# Substitutions in a nanobody against the copper chaperone PCu(A)C

A lysine on a strand of the target, with tyrosine rings from the nanobody's CDR3 loop resting against it, marked the modeled binding site. The target was the copper chaperone PCu(A)C from Tessaracoccus, possibly a single domain of it. All structures and outcomes here were computed, and none was measured in a laboratory.

Target sequence: MSARIRKATAAGIVAAALALTGCTASGWVPQAPPAAGSQAELPSRDKARNVLFVVDDKGKGVLIGTLTTVDGTQLQALHYTPEKPDGSKGQPQIVEVSKELRPGKALRFEEVPVQVSDPNLSAGHLATLELKLSTGDIKFDVPVYANDHQDFKDVWAEATK

Starting nanobody sequence: QVQLQESGGGLVQAGDSLRLSCAASGRVSSSDILGWFRQAPGKEREFVAASAKTDILADSVKGRFTISRNNAKNTVYLQMNSLKPEDTAVYYCVAIKRIPVYSGKYNKQEYYWGQGTQVTVSS

Structure prediction before any mutation:
């Protein structure tokens, strides 16, 4: 009864701890907390993992997270629509990208990069994100976090340098 | 600094086709995005299509609409086939210019809008 459940719980905690404790040894970089962002996937098993925006108080923003593929895909465009502080939708934004992902590979959005200036992109709110892939479109809401929050300031500093 | 003039709207029956045109003038280049949004009564303006490095279509119109562009005429076209009553809206042409900010590392988008053309699809 308990050992299988406890092992699954421990594995979840370990995964979260590893994401939070990321090392700076060869090739490692600061990362957002696990489960801070949103996840979504296609039937083709192309997946968006832990996707979020970090923004300053003027709408300078970066997209953080990972896109993975099993059989390969191409990221052809990225749209988002911010939620304004009053809860209404802001102006849609079209981000031109072109990134090939070979089978089994991952793309960090920090490496694209996705860097925007949008005063409607507001901490404490959502944005509707649409990833236009050659294998289909992924549309989902992502949270927007402040750049000075203790959990995001290091990933912000790395993504905006 | 950018002017947009839509044309081609009208009243049609479900299943019909229409072709919208938008002529852009002023400071418009082939690297600027030209596209279409639409707004039904009581709804927010929504994305329909854009002519960018690749053509981009909203999921709701994929397979029915196509977008094309004539750079020599600075004109973007929206071919709308198999029209449905839910396609009824004012269709707005948009030009989107990317403005580099923060030492050129970030981009602000400037949107320029046409006045709109009405498309009405009766059942």

Residues are numbered sequentially along each chain, without an antibody numbering scheme. Each design made one substitution in the running best, which at first was the starting nanobody.

## Design 1: Ile33 to Gln

Next to the running best, the Ile33 to Gln variant was predicted to bind the target far worse. Ile33, in CDR1, had rested against target Glu96, whereas the glutamine variant could not be placed reliably on the target. A polar amide may have been a poor replacement for a compact hydrophobic group, and Ile33 stayed.

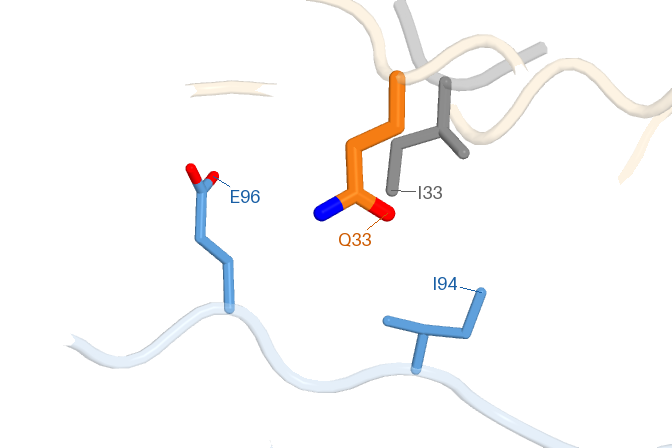
Ile33 to Gln near target Ile94 and Glu96, with the old side chain gray, the new one orange and target residues blue. Each close-up shows one of several predicted models, with close polar atoms joined by dashes; the description keeps to bonds found in a majority of the models.

## Design 2: Lys108 to Leu

Lys108 to Leu in the binder was expected to raise affinity for the target. This CDR3 lysine had only grazed target Ser117, but leucine settled against both Ser117 and the loop residue Pro119. Proline offers a nonpolar ring, which probably suited leucine better than a charged side chain. Although binder Tyr106 lost its contact with target Val62, this design became the running best.

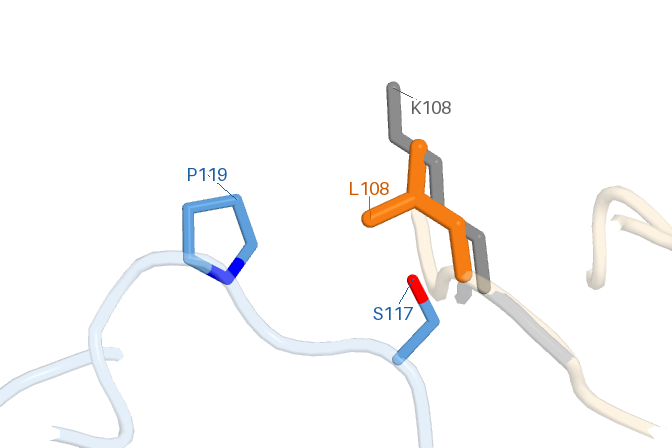
Lys108 to Leu beside target Ser117 and Pro119.

## Design 3: Gln109 to Gly

Gln109 to Gly was computed to be highly unfavorable for binding. In CDR3, Gln109 had lain against target Gln93 and hydrogen-bonded to the backbone of target Ile94, both in a strand. The variant had no dependable binding pose, plausibly because glycine lacks a side chain to make that bond. Gln109 was retained.

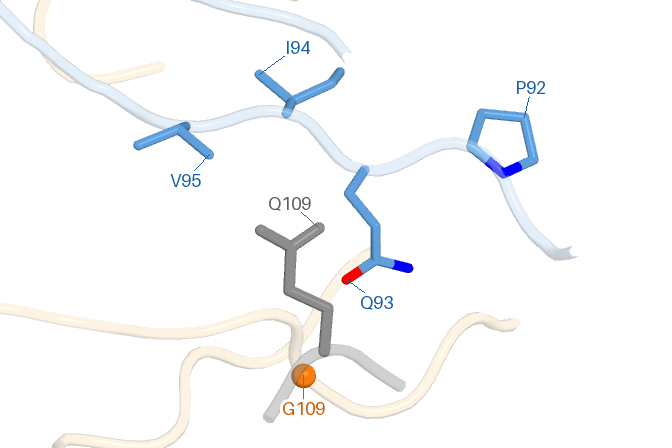
Gln109 to Gly, overlaid on the earlier design's pose, with target Pro92, Gln93, Ile94 and Val95.

## Design 4: Tyr106 to Val

When Tyr106 to Val was introduced into the running best, predicted binding was greatly weakened. This CDR3 tyrosine had spanned target Lys60, Gln115 and Val116, and with valine the arrangement of the complex became uncertain. Valine is hydrophobic but short, and probably could not cover the same surface. The substitution was dropped.

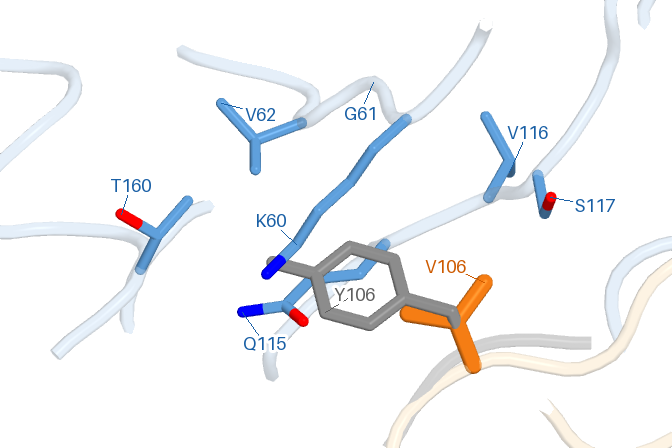
Tyr106 to Val among target Lys60, Val62, Gln115 and Val116.

## Design 5: Tyr106 to Asp

In the presence of Tyr106 to Asp, modeled binding appeared sharply diminished. Aspartate could in principle pair with target Lys60, but no trustworthy pose emerged to show such a pairing. The patch seemed to need a broad packing surface more than an opposite charge, and tyrosine stayed.

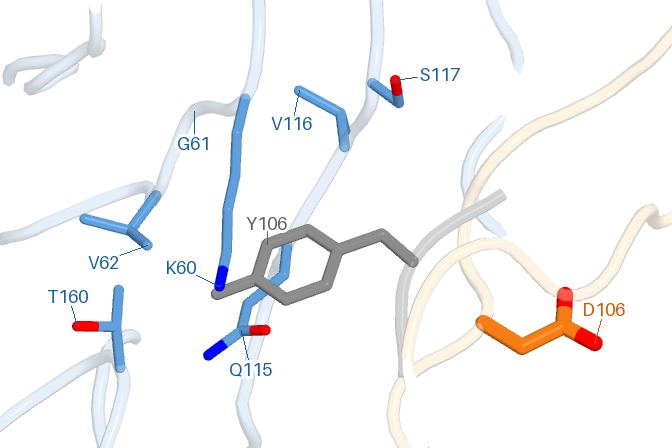
Tyr106 to Asp with target Lys60, Gln115, Val116 and Ser117.

## Design 6: Tyr106 to Met

When Tyr106 to Met was modeled, the complex was strongly destabilized. Methionine is longer than valine and also nonpolar, yet this variant too lacked a well-defined position on the target and was set aside. Hydrophobicity alone apparently could not replace a flat ring against target Lys60, Gln115 and Val116.

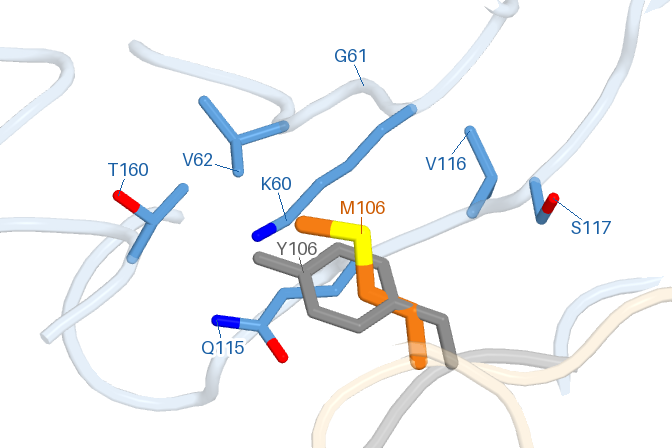
Tyr106 to Met near target Lys60, Gly61, Gln115 and Val116.

## Design 7: Leu108 to Glu

Compared with the running best, the Leu108 to Glu variant was predicted to bind far worse. Leucine had covered target Ser117 and Pro119, while glutamate left the binding mode unresolved. A carboxylate is costly to withdraw from water, and glutamate offers less hydrocarbon than leucine or the original lysine, which may explain the loss. Leu108 was kept.

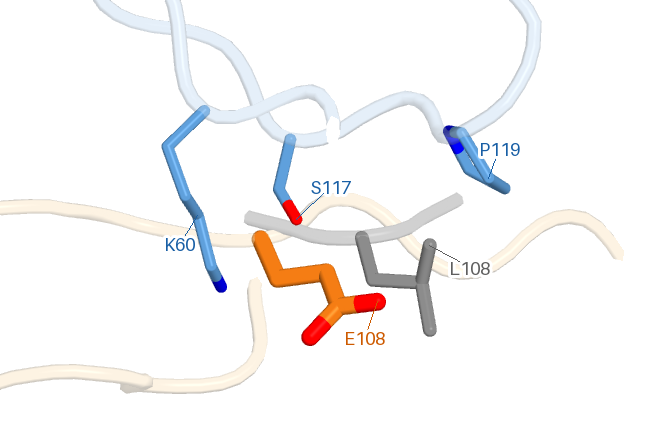
Leu108 to Glu with target Lys60, Ser117 and Pro119.

## Design 8: Gln109 to Leu

Gln109 to Leu in the binder was expected to lower affinity substantially. Leucine has roughly the bulk of glutamine but cannot form its side-chain hydrogen bond to the backbone of target Ile94, and the variant found no convincing placement. Together with the glycine result, this suggested that the amide itself mattered. Gln109 remained.

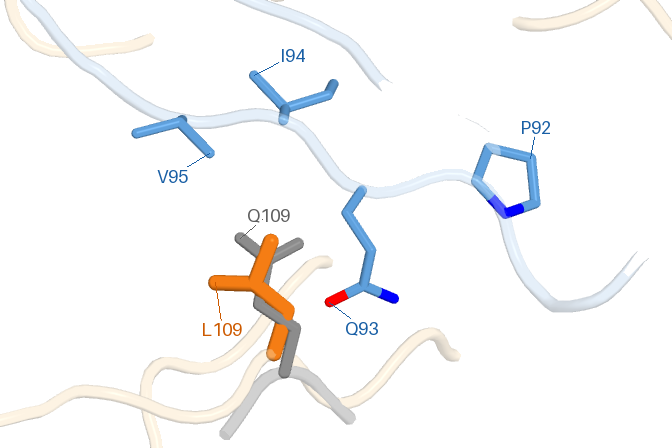
Gln109 to Leu, superimposed on the earlier design's pose, beside target Gln93 and Ile94.

## Design 9: Tyr106 to Arg

Tyr106 to Arg was predicted to be very unfavorable for binding. Arginine is large and has a planar end, but it would bring positive charge to where tyrosine had touched target Lys60. The pose was too uncertain to reveal new contacts, and tyrosine was kept. The simplest reading of valine, aspartate, methionine and arginine together was that none could stand in for the phenolic ring.

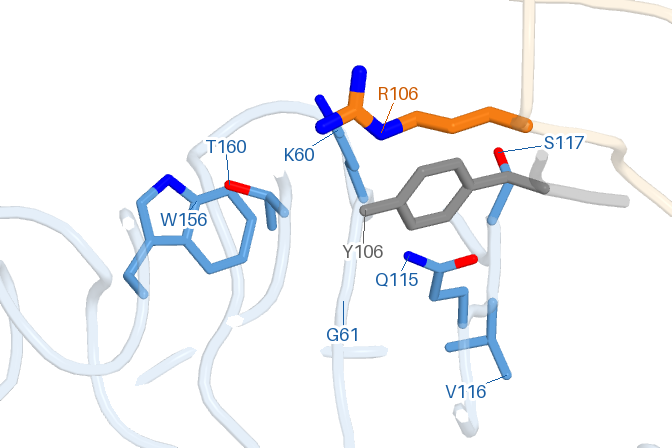
Tyr106 to Arg, laid onto the earlier design's pose, with target Lys60, Gln115, Val116 and Trp156.

## Design 10: Ala52 to Leu

Introducing Ala52 to Leu into the running best improved predicted binding. Both side chains at this CDR2 position touched target Glu96, while binder Ile33 and Lys53 stopped packing against that glutamate after the change. The larger leucine may have taken over from them by covering more of its hydrocarbon stem, since even a charged residue offers some nonpolar surface. This design, carrying Leu52 and Leu108, became the running best.

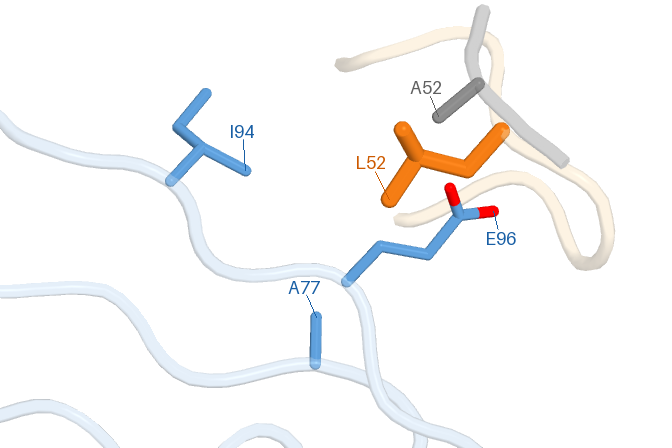
Ala52 to Leu near target Ala77, Ile94 and Glu96.

## Design 11: Leu108 to Glu alongside Leu52

With Leu108 to Glu present in the new running best, computed binding appeared greatly diminished. This time the complex could be interpreted, and glutamate lay against target Ser117 just as leucine had. The contacts therefore did not explain the loss, although the cost of partly burying a carboxylate remained a plausible cause. Leu108 stayed.

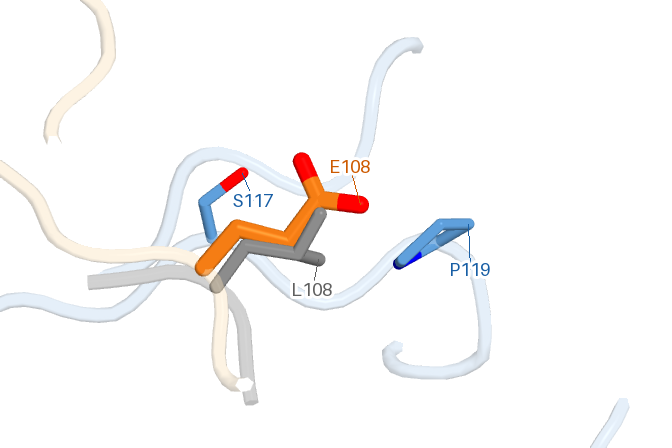
Leu108 to Glu beside target Ser117 and Pro119.

## Design 12: Val101 to Ser

When Val101 to Ser was modeled, the complex was severely destabilized. Val101, in CDR3, had only brushed target Ser117, yet the serine variant could not be positioned with confidence. So slight a contact did not account for the effect, and valine may instead have supported the shape of the loop. It was retained.

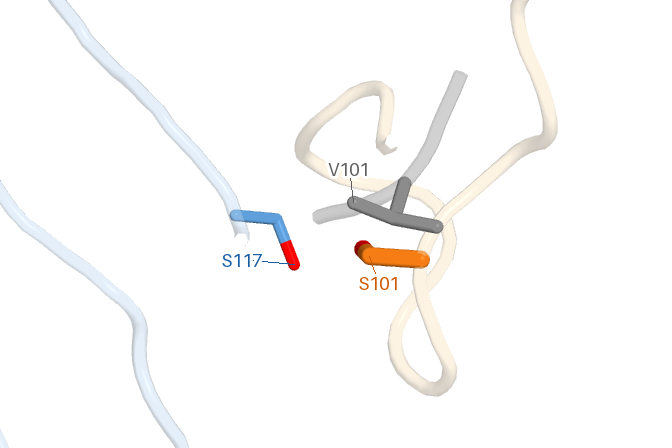
Val101 to Ser, overlaid on the earlier design's pose, with target Ser117.

## Design 13: Tyr102 to Asn

Next to the running best, the Tyr102 to Asn variant was predicted to bind much worse. This CDR3 tyrosine had pressed against target Lys60, which the shorter asparagine scarcely reached. Binder Lys105 gained a hydrogen bond to the backbone of target Thr160, but that apparently could not offset the lost ring packing. The substitution was discarded.

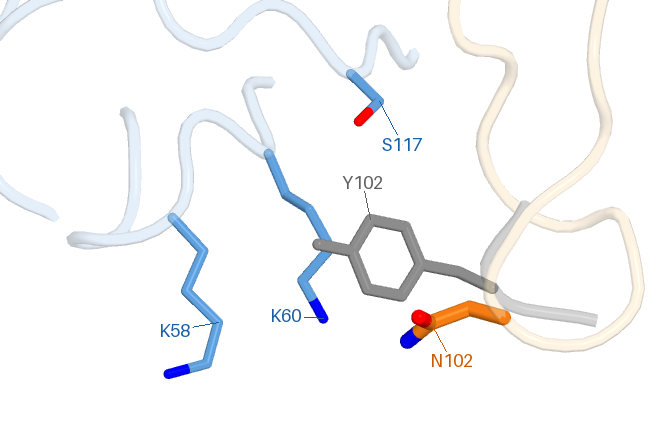
Tyr102 to Asn with target Lys58, Lys60 and Ser117.

## Design 14: Val101 to Thr

Val101 to Thr in the binder was expected to lower affinity steeply. Valine's faint contact with target Ser117 again offered little explanation, and the variant gave no reliable pose. Threonine nearly matches valine in shape but swaps a methyl for a hydroxyl, so both results here hinted at a need for nonpolar character. Val101 stayed.

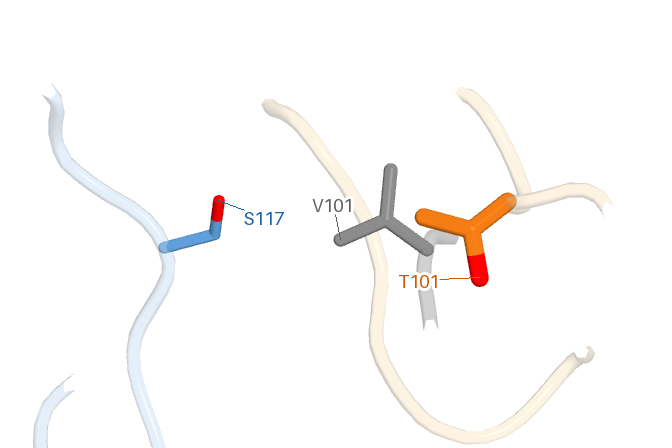
Val101 to Thr, superimposed on the earlier design's pose, near target Ser117.

## Design 15: Tyr111 to Gln

Tyr111 to Gln was computed to be favorable for binding. At this CDR3 position, glutamine preserved both the packing against target Gln91 and the hydrogen bond to the backbone of target Pro92. That loop thus seemed to need a hydrogen-bonding partner but no ring.

Contacts also shifted elsewhere. Binder Ile33 replaced binder Phe47 against target Ile94, Phe47 met target Lys132, and binder Asp59 reached target Gly136. Binder Leu57 lost its backbone hydrogen bond to target Lys132, and binder Lys62 lost its salt bridge with target Asp137. The gain may have come from this wider resettling, and the design became the running best.

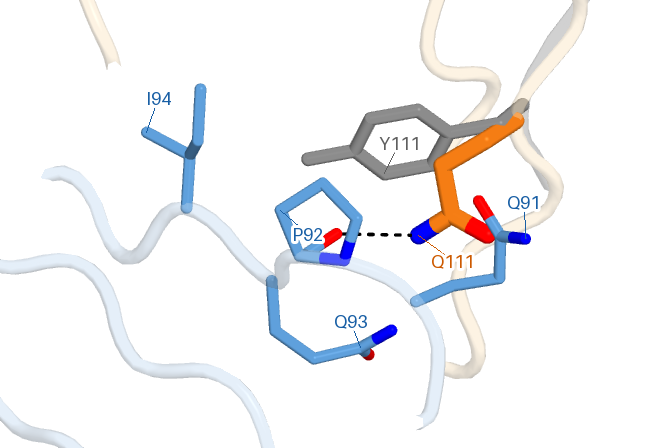
Tyr111 to Gln along target Gln91, Pro92, Gln93 and Ile94.

## Design 16: Thr54 to Ser

When Thr54 to Ser was introduced into the running best, predicted binding was weakened. Thr54, in CDR2, had lightly touched target Gln76, whereas serine made no consistent contact with the target. Threonine's extra methyl may have supplied a little packing or steadied the loop, and it was kept.

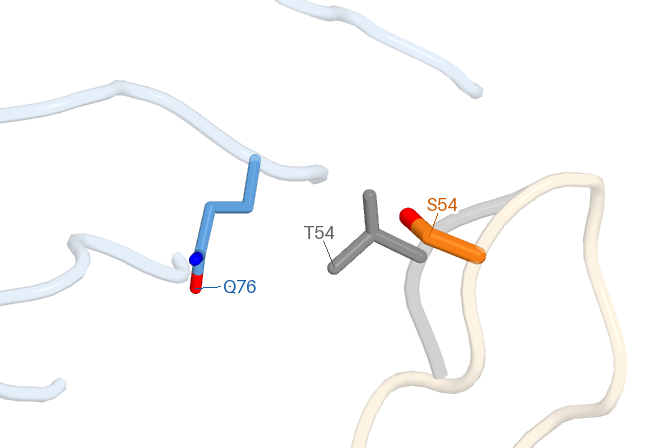
Thr54 to Ser beside target Gln76.

## The design with Ala52 to Leu, Lys108 to Leu and Tyr111 to Gln

The best design overall was design 15, which combined these substitutions. It was predicted to bind far better than the starting nanobody, and its interface was modeled with confidence.

Final nanobody sequence: QVQLQESGGGLVQAGDSLRLSCAASGRVSSSDILGWFRQAPGKEREFVAASLKTDILADSVKGRFTISRNNAKNTVYLQMNSLKPEDTAVYYCVAIKRIPVYSGKYNLQEQYWGQGTQVTVSS

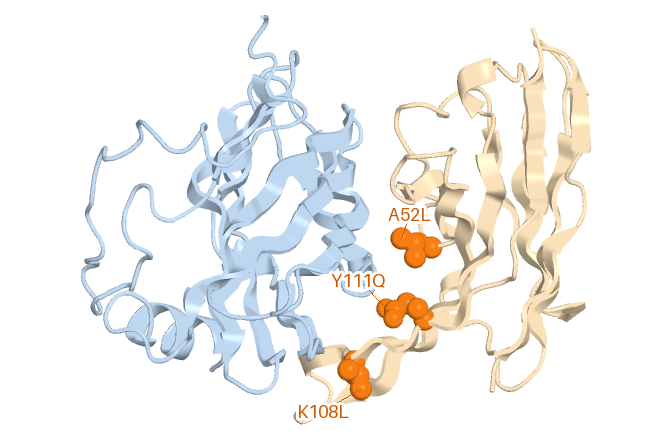
The whole final complex, with the target pale blue, the binder pale orange and the substituted side chains Leu52, Leu108 and Gln111 as orange spheres.

## What this target wants from a binder

The predictions favored an interface that leaned heavily on CDR3. They called for tyrosine rings at binder positions 102 and 106 against target Lys60, with Tyr106 also covering target Gln115 and Val116. Nearby, nonpolar Leu108 suited target Ser117 and Pro119, while binder Asn107 paired backbone to backbone with Ser117. Glutamines at binder positions 109 and 111 supplied hydrogen bonds to the target backbone at Ile94 and Pro92, respectively.

Outside CDR3, the predictions favored aliphatic side chains, with binder Ile33 on target Ile94 and binder Leu52 on target Glu96. The final model also held salt bridges from binder Glu44 to target Lys89 and from binder Arg98 to target Glu96, along with packing by framework Phe37, Phe47 and Trp113, although no substitution tested these.

The predictions argued against removing either tyrosine ring near target Lys60, losing the amide at binder position 109, or placing glutamate at 108. They also disfavored polar replacements for binder Ile33 and Val101 and the trimming of Thr54 to serine, even though Val101 and Thr54 hardly reached the target.